# Substitutions in a helical minibinder against a Holliday junction resolvase

Target, Holliday junction resolvase: MNTLEFKLNLRPQAHQSFKIGRGGIKYKPKKIVDYQNYLRTLVGEQLPNNFVIIPAGTPIIVEYIEYSYAYLKSTPKKRRVPNMPKVTKPDLQDNLNKAFFDALEGLLYEQDQNIVEIKNMSKFYSDSDYIKVKFVY

Starting binder, 69 residues: DREREERERRERELREQLRTYYRYYRWLLGQYASNTDGKNKERYAKDIVNAARKMVELVRELQELAAQQ

This is the structural model for those sequences.
Amino acid sequence: MNTLEFKLNLRPQAHQSFKIGRGGIKYKPKKIVDYQNYLRTLVGEQLPNNFVIIPAGTPIIVEYIEYSYAYLKSTPKKRRVPNMPKVTKPDLQDNLNKAFFDALEGLLYEQDQNIVEIKNMSKFYSDSDYIKVKFVY
Amino acid sequence: DREREERERRERELREQLRTYYRYYRWLLGQYASNTDGKNKERYAKDIVNAARKMVELVRELQELAAQQ
């Protein structure tokens, strides 16, 4: 059993659909491209030098993924409970997860379809922007 | 003064991103050098080029920020 655990200090962003450019050519918005590239850098710098990409066909379990956003300035200090549920956009399942797991394809694992289970996923406010995640394979 | 603090914060953010991309770039060079599989080498080469491009963008942003003074 192998485990990889990361804390990534960046503000979580949701998937953005491709846009249609001149000539009907699809392209990703720059904002999501920059986000996904930076995600790859934060994960990559935490990988060991002898890391080998997880090959296609190897099942991966995500034990947890946490999307933390810094408390809004408007949130009174007395309401700033630990891991305060974030009940606003972006959507957890289809948008945050898609952006995150798509970004790691070709870096951590050969195909995002290697992921067969996500046990816990959450979106909340805390003292800082981050993503925490644990992979088991 | 508030403007100066914001410029200083932005500068710190850009420098931290640049350091992170530089460490990742070096890691990628190591992965590329040690891989014998052509598919993996091609993948790492694309990531190397992308990281290098982003580092150039970050340097340009730092230069533009310094020119605002």

The site comprised a helical face of the target, from Lys30 to Glu45, and loops around Leu47–Ile53 and Gly106–Glu110. The binder's first helix laid Tyr21 and Tyr24 against that face and reached the loops with Trp27. Its second helix presented mostly charged side chains.

All structures and binding outcomes here came from computational prediction, and none was measured. Each variant was made from, and compared with, the best design so far, called the template. Substitutions always refer to the binder.

## The helical face and adjoining loops

The first variant combined Tyr24→Gln, Trp27→His and Lys39→Arg. Tyr24 had rested on target Arg40, Thr41 and Gly44, Trp27 on target Leu47, Phe51 and Leu107, and Lys39 had grazed target Glu110. The variant was predicted to bind more weakly, and it could not be placed reliably. Replacing large aromatics with smaller polar groups probably cost buried surface.

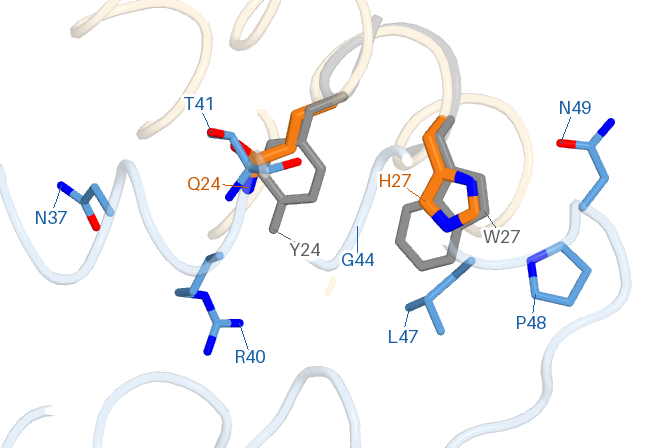
Trp27→His and Tyr24→Gln overlaid on the template's pose near target Arg40, Thr41 and Leu47, with old side chains gray, new ones orange and target residues blue. The close-ups each come from a single predicted structure, whose polar contacts are dashed; the description keeps to bonds found in a majority of the models.

Gln17→Lys was paired with Asp47→Trp. Gln17 had touched target Tyr38, and Asp47 had formed a salt bridge with target Arg40. The pair was predicted to be advantageous and became the template. Lys17 stayed on Tyr38, while Trp47 lay against Arg40 and target Gly106, perhaps replacing charge pairing with broader packing. The binder also shifted, gaining hydrogen bonds from Tyr24 and Tyr44 and a salt bridge from Arg43, while giving up some first-helix packing.

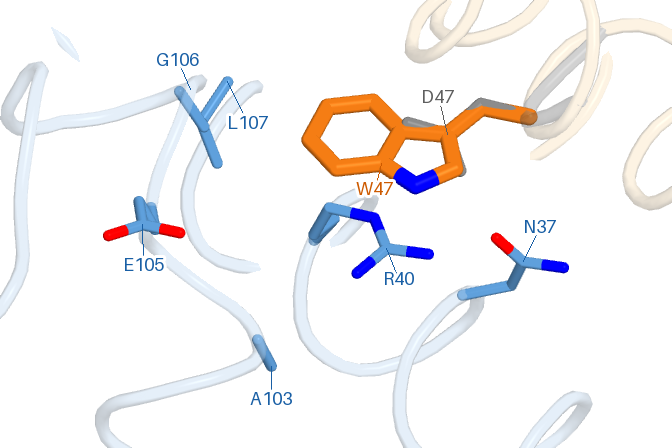
Asp47→Trp with target Arg40, Glu105, Gly106 and Leu107.

Next came Tyr21→Phe, Arg43→Met and Tyr44→Lys. Tyr21 had contacted target Tyr38 and Thr41, Arg43 had paired with target Glu105, and Tyr44 had hydrogen-bonded to the backbone of target Gly106. The modelled interaction became much weaker, with no dependable pose. Losing the second helix's polar links to the loop may have contributed.

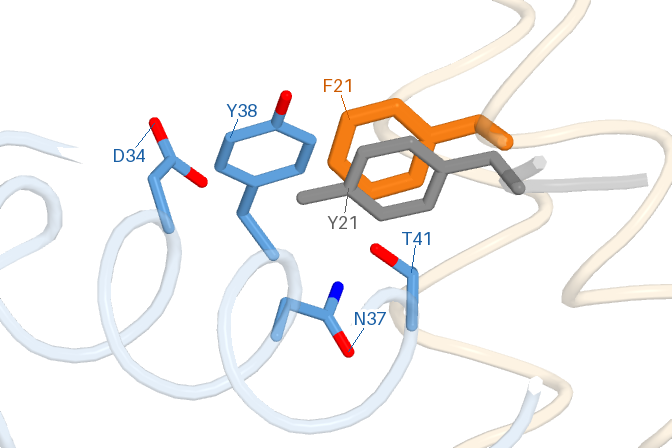
Tyr21→Phe with target Asn37, Tyr38 and Thr41.

Tyr21→Arg replaced the same ring over target Tyr38 and Thr41, while Glu57→Asp shortened a side chain that only brushed target Lys30. These changes were predicted to be severely damaging, and the binder's position became uncertain. Arginine would bring a charge to a largely uncharged patch, a plausible cause.

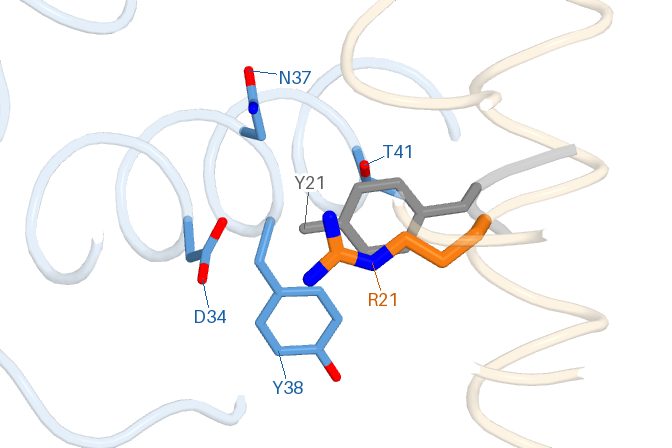
Tyr21→Arg with target Asp34, Tyr38 and Thr41.

Tyr24→Asn was tested with Trp47→Ser. Tyr24 had hydrogen-bonded to target Asn37 and Arg40 and leaned on Thr41, and Trp47 had covered target Arg40 and Gly106. The complex was predicted to be greatly destabilized, and no clear arrangement emerged. Both replacements were probably too short to span the space the rings had filled.

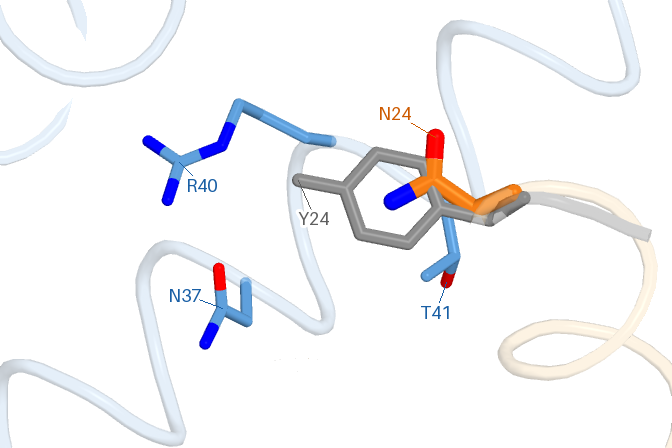
Tyr24→Asn overlaid on the template's pose with target Asn37, Arg40 and Thr41.

Arg43→Glu, Asn50→Asp and Ala51→Ser altered the second helix. Arg43 had bridged to target Glu105, whereas the other two residues had only skimmed the target around Asn37. Predicted binding was far weaker, without a trustworthy pose. The charge reversal probably set a carboxylate against target Glu105 and Glu110, where it would be repelled.

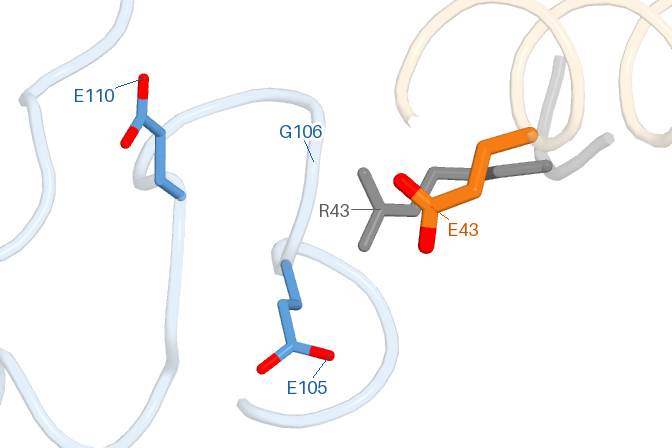
Arg43→Glu with target Glu105, Gly106 and Glu110.

Tyr21→Phe and Tyr24→Ser changed the tyrosines flanking target Thr41, which had also reached target Tyr38 and Arg40, respectively. The modelled interaction weakened sharply, and the binder found no settled position. Serine's loss of bulk was a likely factor, although phenylalanine was not tested separately.

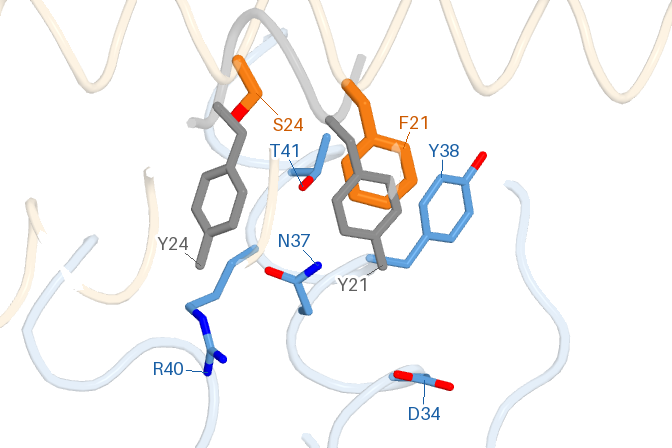
Tyr21→Phe and Tyr24→Ser with target Tyr38, Arg40 and Thr41.

## Around target Tyr38, Glu45 and Ile53

Thr20→His was combined with Trp47→Asp and Ala51→Ser. Thr20 had touched target Thr41 and Glu45, Trp47 had lain on target Arg40 and Gly106, and Ala51 had grazed target Asn37. This variant was predicted to bind more tightly and became the template. His20 fitted against target Tyr38 and Leu42 and hydrogen-bonded to Glu45, Asp47 restored the Arg40 salt bridge, and Ser51 made no lasting contact. The pose moved again, bringing Tyr24 onto target Gly44 and Leu107 and breaking the Arg43 salt bridge. Histidine's blend of flat surface and polarity may have suited this mixed patch.

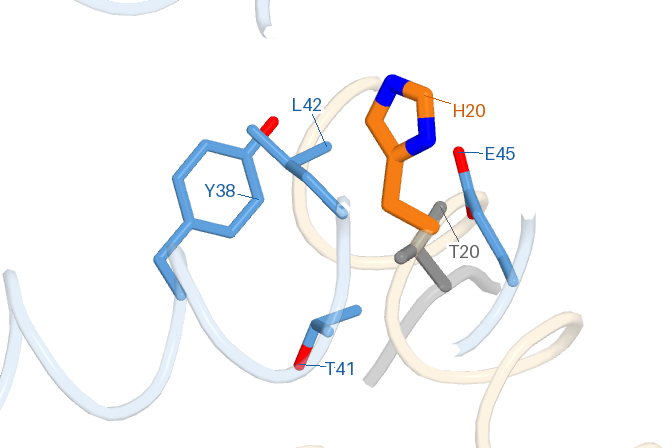
Thr20→His with target Tyr38, Leu42 and Glu45.

Arg23→Met, Asn40→Trp and Arg43→Phe followed. Arg23 had lain against target Glu45, Asn40 had brushed target Ile53, and Arg43 had contacted target Ile53 and Gly106. The set was predicted to be highly damaging. Trp40 reached target Ile53 and Glu110 and Phe43 met Gly106 and Leu107, but Met23 scarcely touched Glu45. Binder Trp27 lost its hold on target Phe51 and the Leu47 backbone, suggesting that the added rings disturbed the fit at the loops.

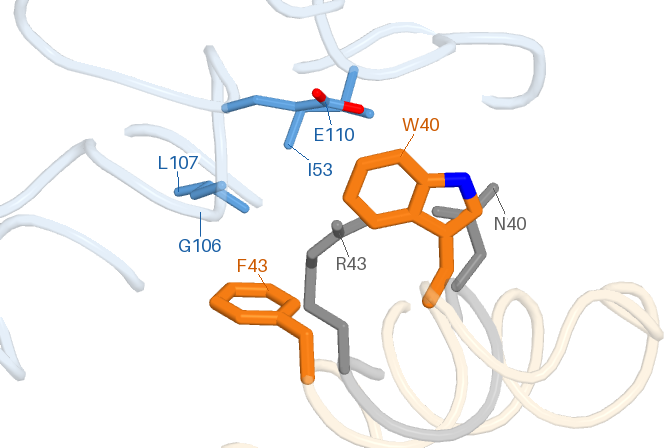
Arg43→Phe and Asn40→Trp with target Ile53, Gly106, Leu107 and Glu110.

Another variant carried Lys17→Arg, His20→Asn and Tyr24→Phe. Lys17 had touched target Tyr38, His20 had bonded to target Glu45, and Tyr24 had spanned target Arg40, Thr41, Gly44 and Leu107. The changes were predicted to be tolerated, with no clear gain, so the template stayed. Arg17 and Phe24 kept their predecessors' contacts, and Asn20 hydrogen-bonded to Tyr38 instead, although binder Tyr21 lost its bond to that residue's backbone. The ring at position 24 thus appeared to matter more than its hydroxyl.

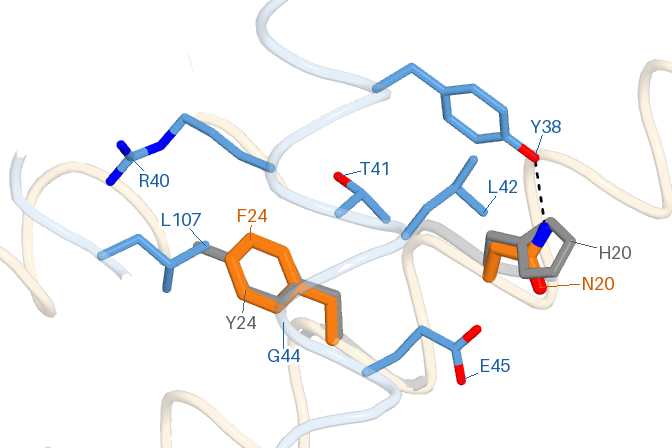
Tyr24→Phe and His20→Asn with target Tyr38, Thr41, Leu42 and Glu45.

Lys17→Met, His20→Arg and Glu57→Tyr replaced residues that had engaged target Tyr38, Glu45 and Lys30, respectively. The variant was predicted to bind far more weakly, and its placement was unreliable. Tyrosine could not keep the salt bridge to Lys30, and arginine may have been too long for the histidine's niche.

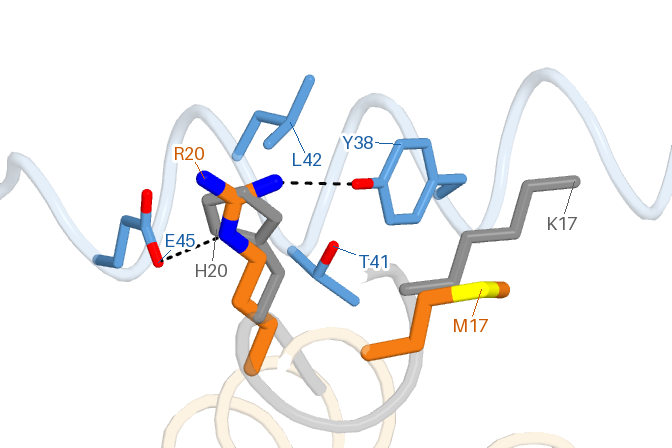
His20→Arg and Lys17→Met with target Tyr38, Leu42 and Glu45.

Glu16→Arg, Tyr24→Phe and Asp47→Pro were introduced together. Glu16 had only skimmed target Tyr38, Tyr24 had covered the patch around target Thr41, and Asp47 had paired with target Arg40. They were predicted to destabilize the complex greatly, leaving no credible pose. Since Phe24 had been accommodated earlier, proline was the leading suspect, as it removes the charge and tends to break a helix.

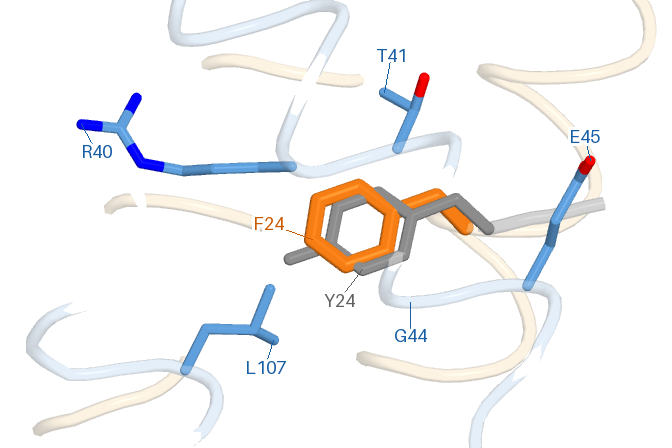
Tyr24→Phe with target Arg40, Thr41, Gly44 and Leu107.

## Target Lys30, Asp34 and the center of the site

Arg23→Lys accompanied Lys54→Met. Arg23 had rested on target Glu45, and Lys54 had paired with target Asp34 while lying close to the like-charged target Lys30. The modelled interaction became stronger, and both substitutions were carried forward. Lys23 kept the Glu45 contact, and Met54 lightly touched Asp34 and target Asn37. Relief of repulsion from Lys30 may have outweighed the lost salt bridge.

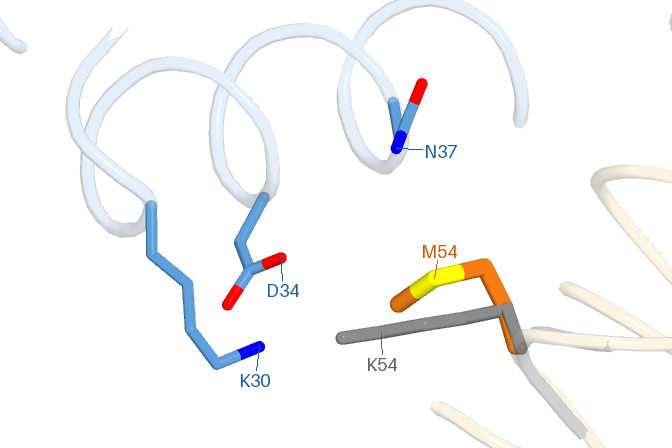
Lys54→Met with target Lys30, Asp34 and Asn37.

His20→Met and Tyr24→His changed the residue bonded to target Glu45 and the ring over target Thr41 and Gly44. Predicted binding fell steeply, and no pose could be assigned with confidence. Methionine could not donate histidine's hydrogen bond, and the smaller, more polar ring at position 24 probably packed less well.

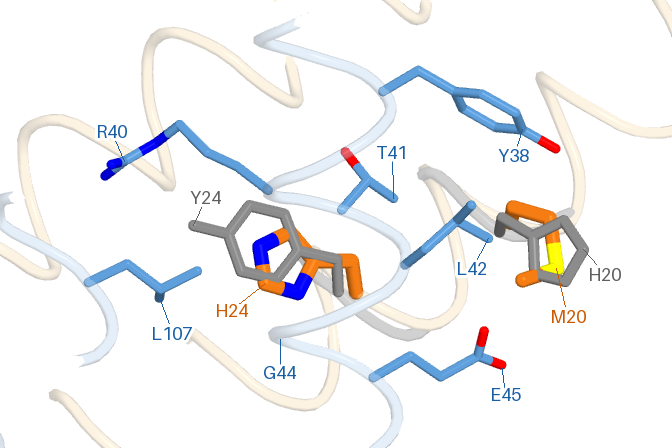
Tyr24→His and His20→Met with target Tyr38, Thr41, Gly44 and Glu45.

Tyr24→Phe was next combined with Arg43→Asn and Glu57→Val. Tyr24 had lain over target Thr41, Arg43 had contacted target Ile53 and Gly106, and Glu57 had paired with target Lys30. The combination was predicted to be damaging. Phe24 preserved the packing, but Asn43 hardly reached Gly106, Val57 had no consistent partner, and binder Tyr21 and Trp27 lost hydrogen bonds to the target backbone. The shortened side chains were the likelier cause.

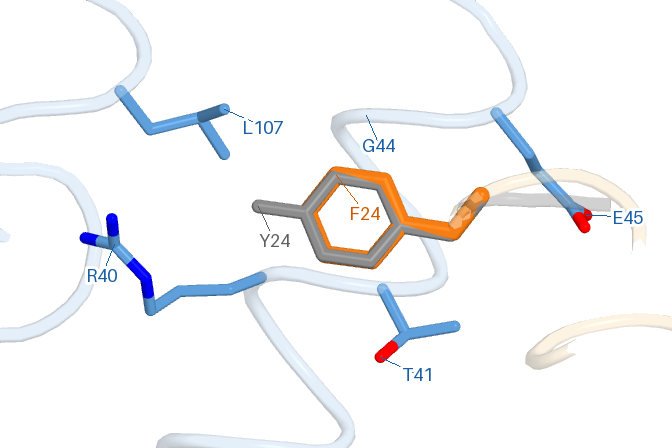
Tyr24→Phe with target Arg40, Thr41, Gly44 and Leu107.

Tyr24→Phe was then paired with Arg43→Tyr, again replacing the ring over target Thr41 and the arginine on target Ile53 and Gly106. The modelled interaction was essentially unchanged, and the template was kept. Phe24 packed as before, and Tyr43 extended its contacts to target Glu110. That gain may have been offset by binder Trp27 losing its bonds to the backbone of target Leu47 and Pro48.

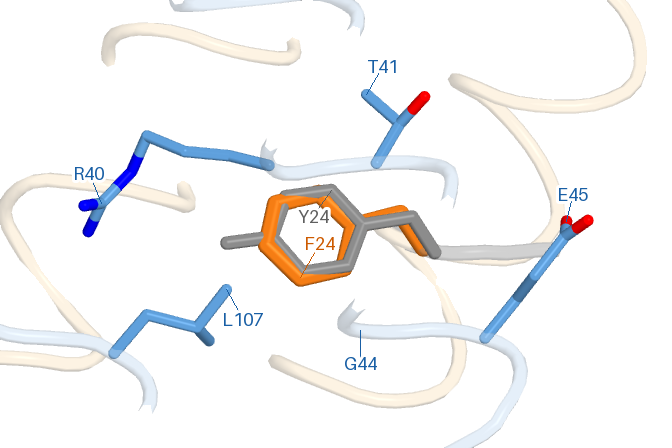
Tyr24→Phe with target Arg40, Thr41, Gly44 and Glu45.

## The loops around target Phe51 and Leu107

Tyr21→Val, Arg43→Tyr and Asp47→Trp were made together. Tyr21 had contacted target Asn37, Tyr38 and Thr41, Arg43 had lain on target Ile53 and Gly106, and Asp47 had paired with target Arg40. The set was predicted to stabilize the complex and became the template. Val21 touched only Thr41. Tyr43 nestled against target Phe51, Ile53 and Leu107 and hydrogen-bonded to the Leu107 backbone, while Trp47 covered Arg40, Gly106 and Leu107 and bonded to the Gly106 backbone. Binder Trp27 and Gln31 gained hydrogen bonds to target Asn49. Aromatics with polar groups seemed to suit these loops, which offer both nonpolar side chains and exposed backbone, though no single substitution could be credited.

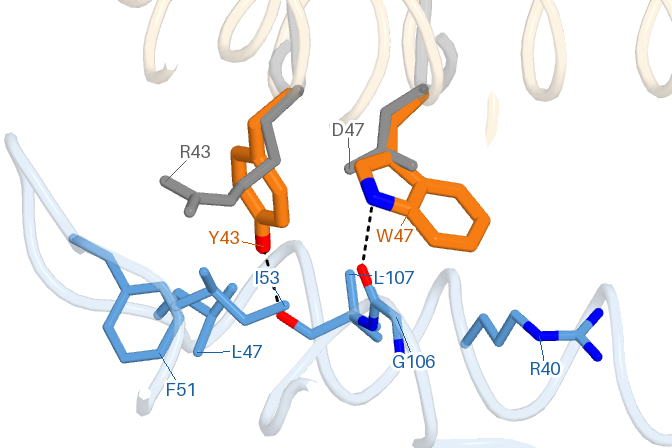
Arg43→Tyr and Asp47→Trp with target Arg40, Phe51, Ile53, Gly106 and Leu107.

Glu16→Arg, Tyr43→Trp and Glu57→Ile came next. The glutamates had only grazed target Tyr38 and Lys30, respectively, while Tyr43 had sat among target Phe51, Ile53 and Leu107. Much weaker binding was predicted, with no well-defined pose. Tryptophan may have been too wide for this space and unable to reproduce tyrosine's backbone bond.

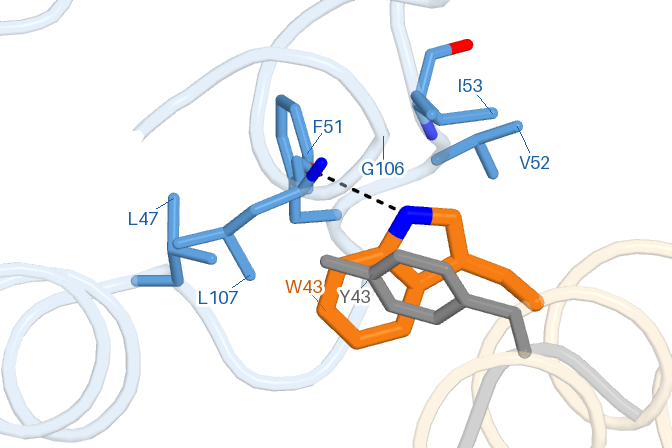
Tyr43→Trp with target Phe51, Ile53 and Leu107.

Lys17→Leu, His20→Tyr and Tyr44→Met replaced residues that had touched target Tyr38, bonded to target Glu45 and bonded to the backbone of target Phe51, respectively. The substitutions were predicted to be very damaging, and the binder's position was unresolved. Crowding at position 20 and loss of the Tyr44 hydrogen bond were both plausible reasons.

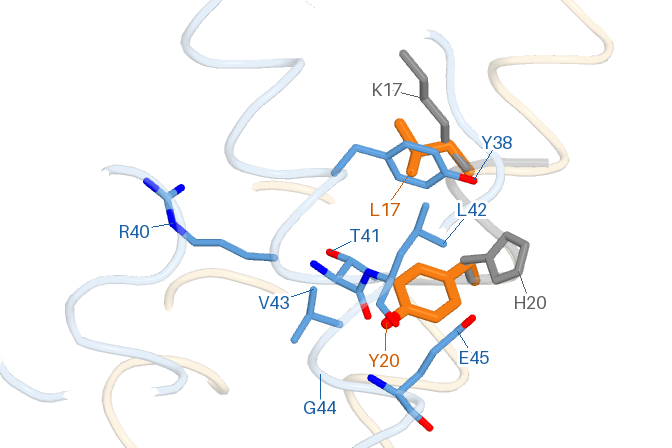
His20→Tyr and Lys17→Leu overlaid on the template's pose with target Tyr38, Leu42 and Glu45.

## The resulting interface

The best design overall was the template formed by Tyr21→Val, Arg43→Tyr and Asp47→Trp, which also inherited Gln17→Lys, Thr20→His, Arg23→Lys, Ala51→Ser and Lys54→Met. It was predicted to bind far more tightly than the starting binder, with a confidently modelled interface.

Final binder: DREREERERRERELREKLRHVYKYYRWLLGQYASNTDGKNKEYYAKWIVNSARMMVELVRELQELAAQQ

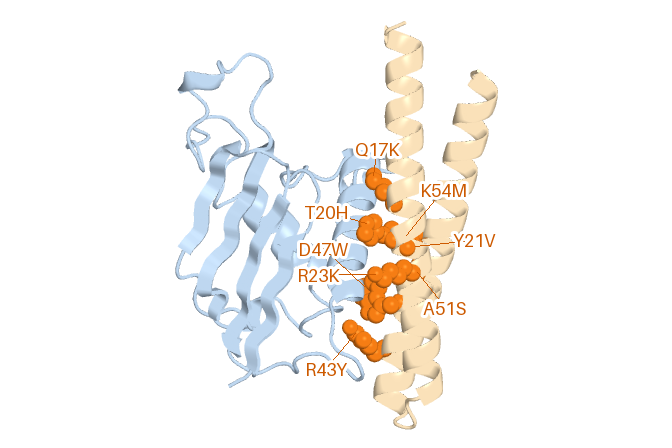
The final complex, with the target pale blue, the binder pale orange and side chains that differ from the start as orange spheres.

Because substitutions always came in groups, preferences at individual positions remain inferences. On the binder's first helix, the predictions favor tyrosine or phenylalanine at 24 over target Thr41 and Gly44, and tryptophan at 27 beside target Leu47 and Asn49. They favor a compact hydrogen-bonding residue at 20, histidine or asparagine, near target Tyr38 and Leu42, with lysine or arginine at 17. Valine sufficed at 21, although the contacts do not explain why variants with phenylalanine there fared poorly.

On the second helix, they favor tyrosines at 43 and 44 and tryptophan at 47, which together combine nonpolar packing with hydrogen bonds to the target's loop backbone. Aspartate at 47, paired with target Arg40, is an alternative. Near target Lys30, they lean toward an uncharged residue at 54 and retention of Glu57.

The predictions argue against smaller polar residues at 24, arginine, methionine or tyrosine at 20, arginine at 21, glutamate or tryptophan at 43, and serine or proline at 47.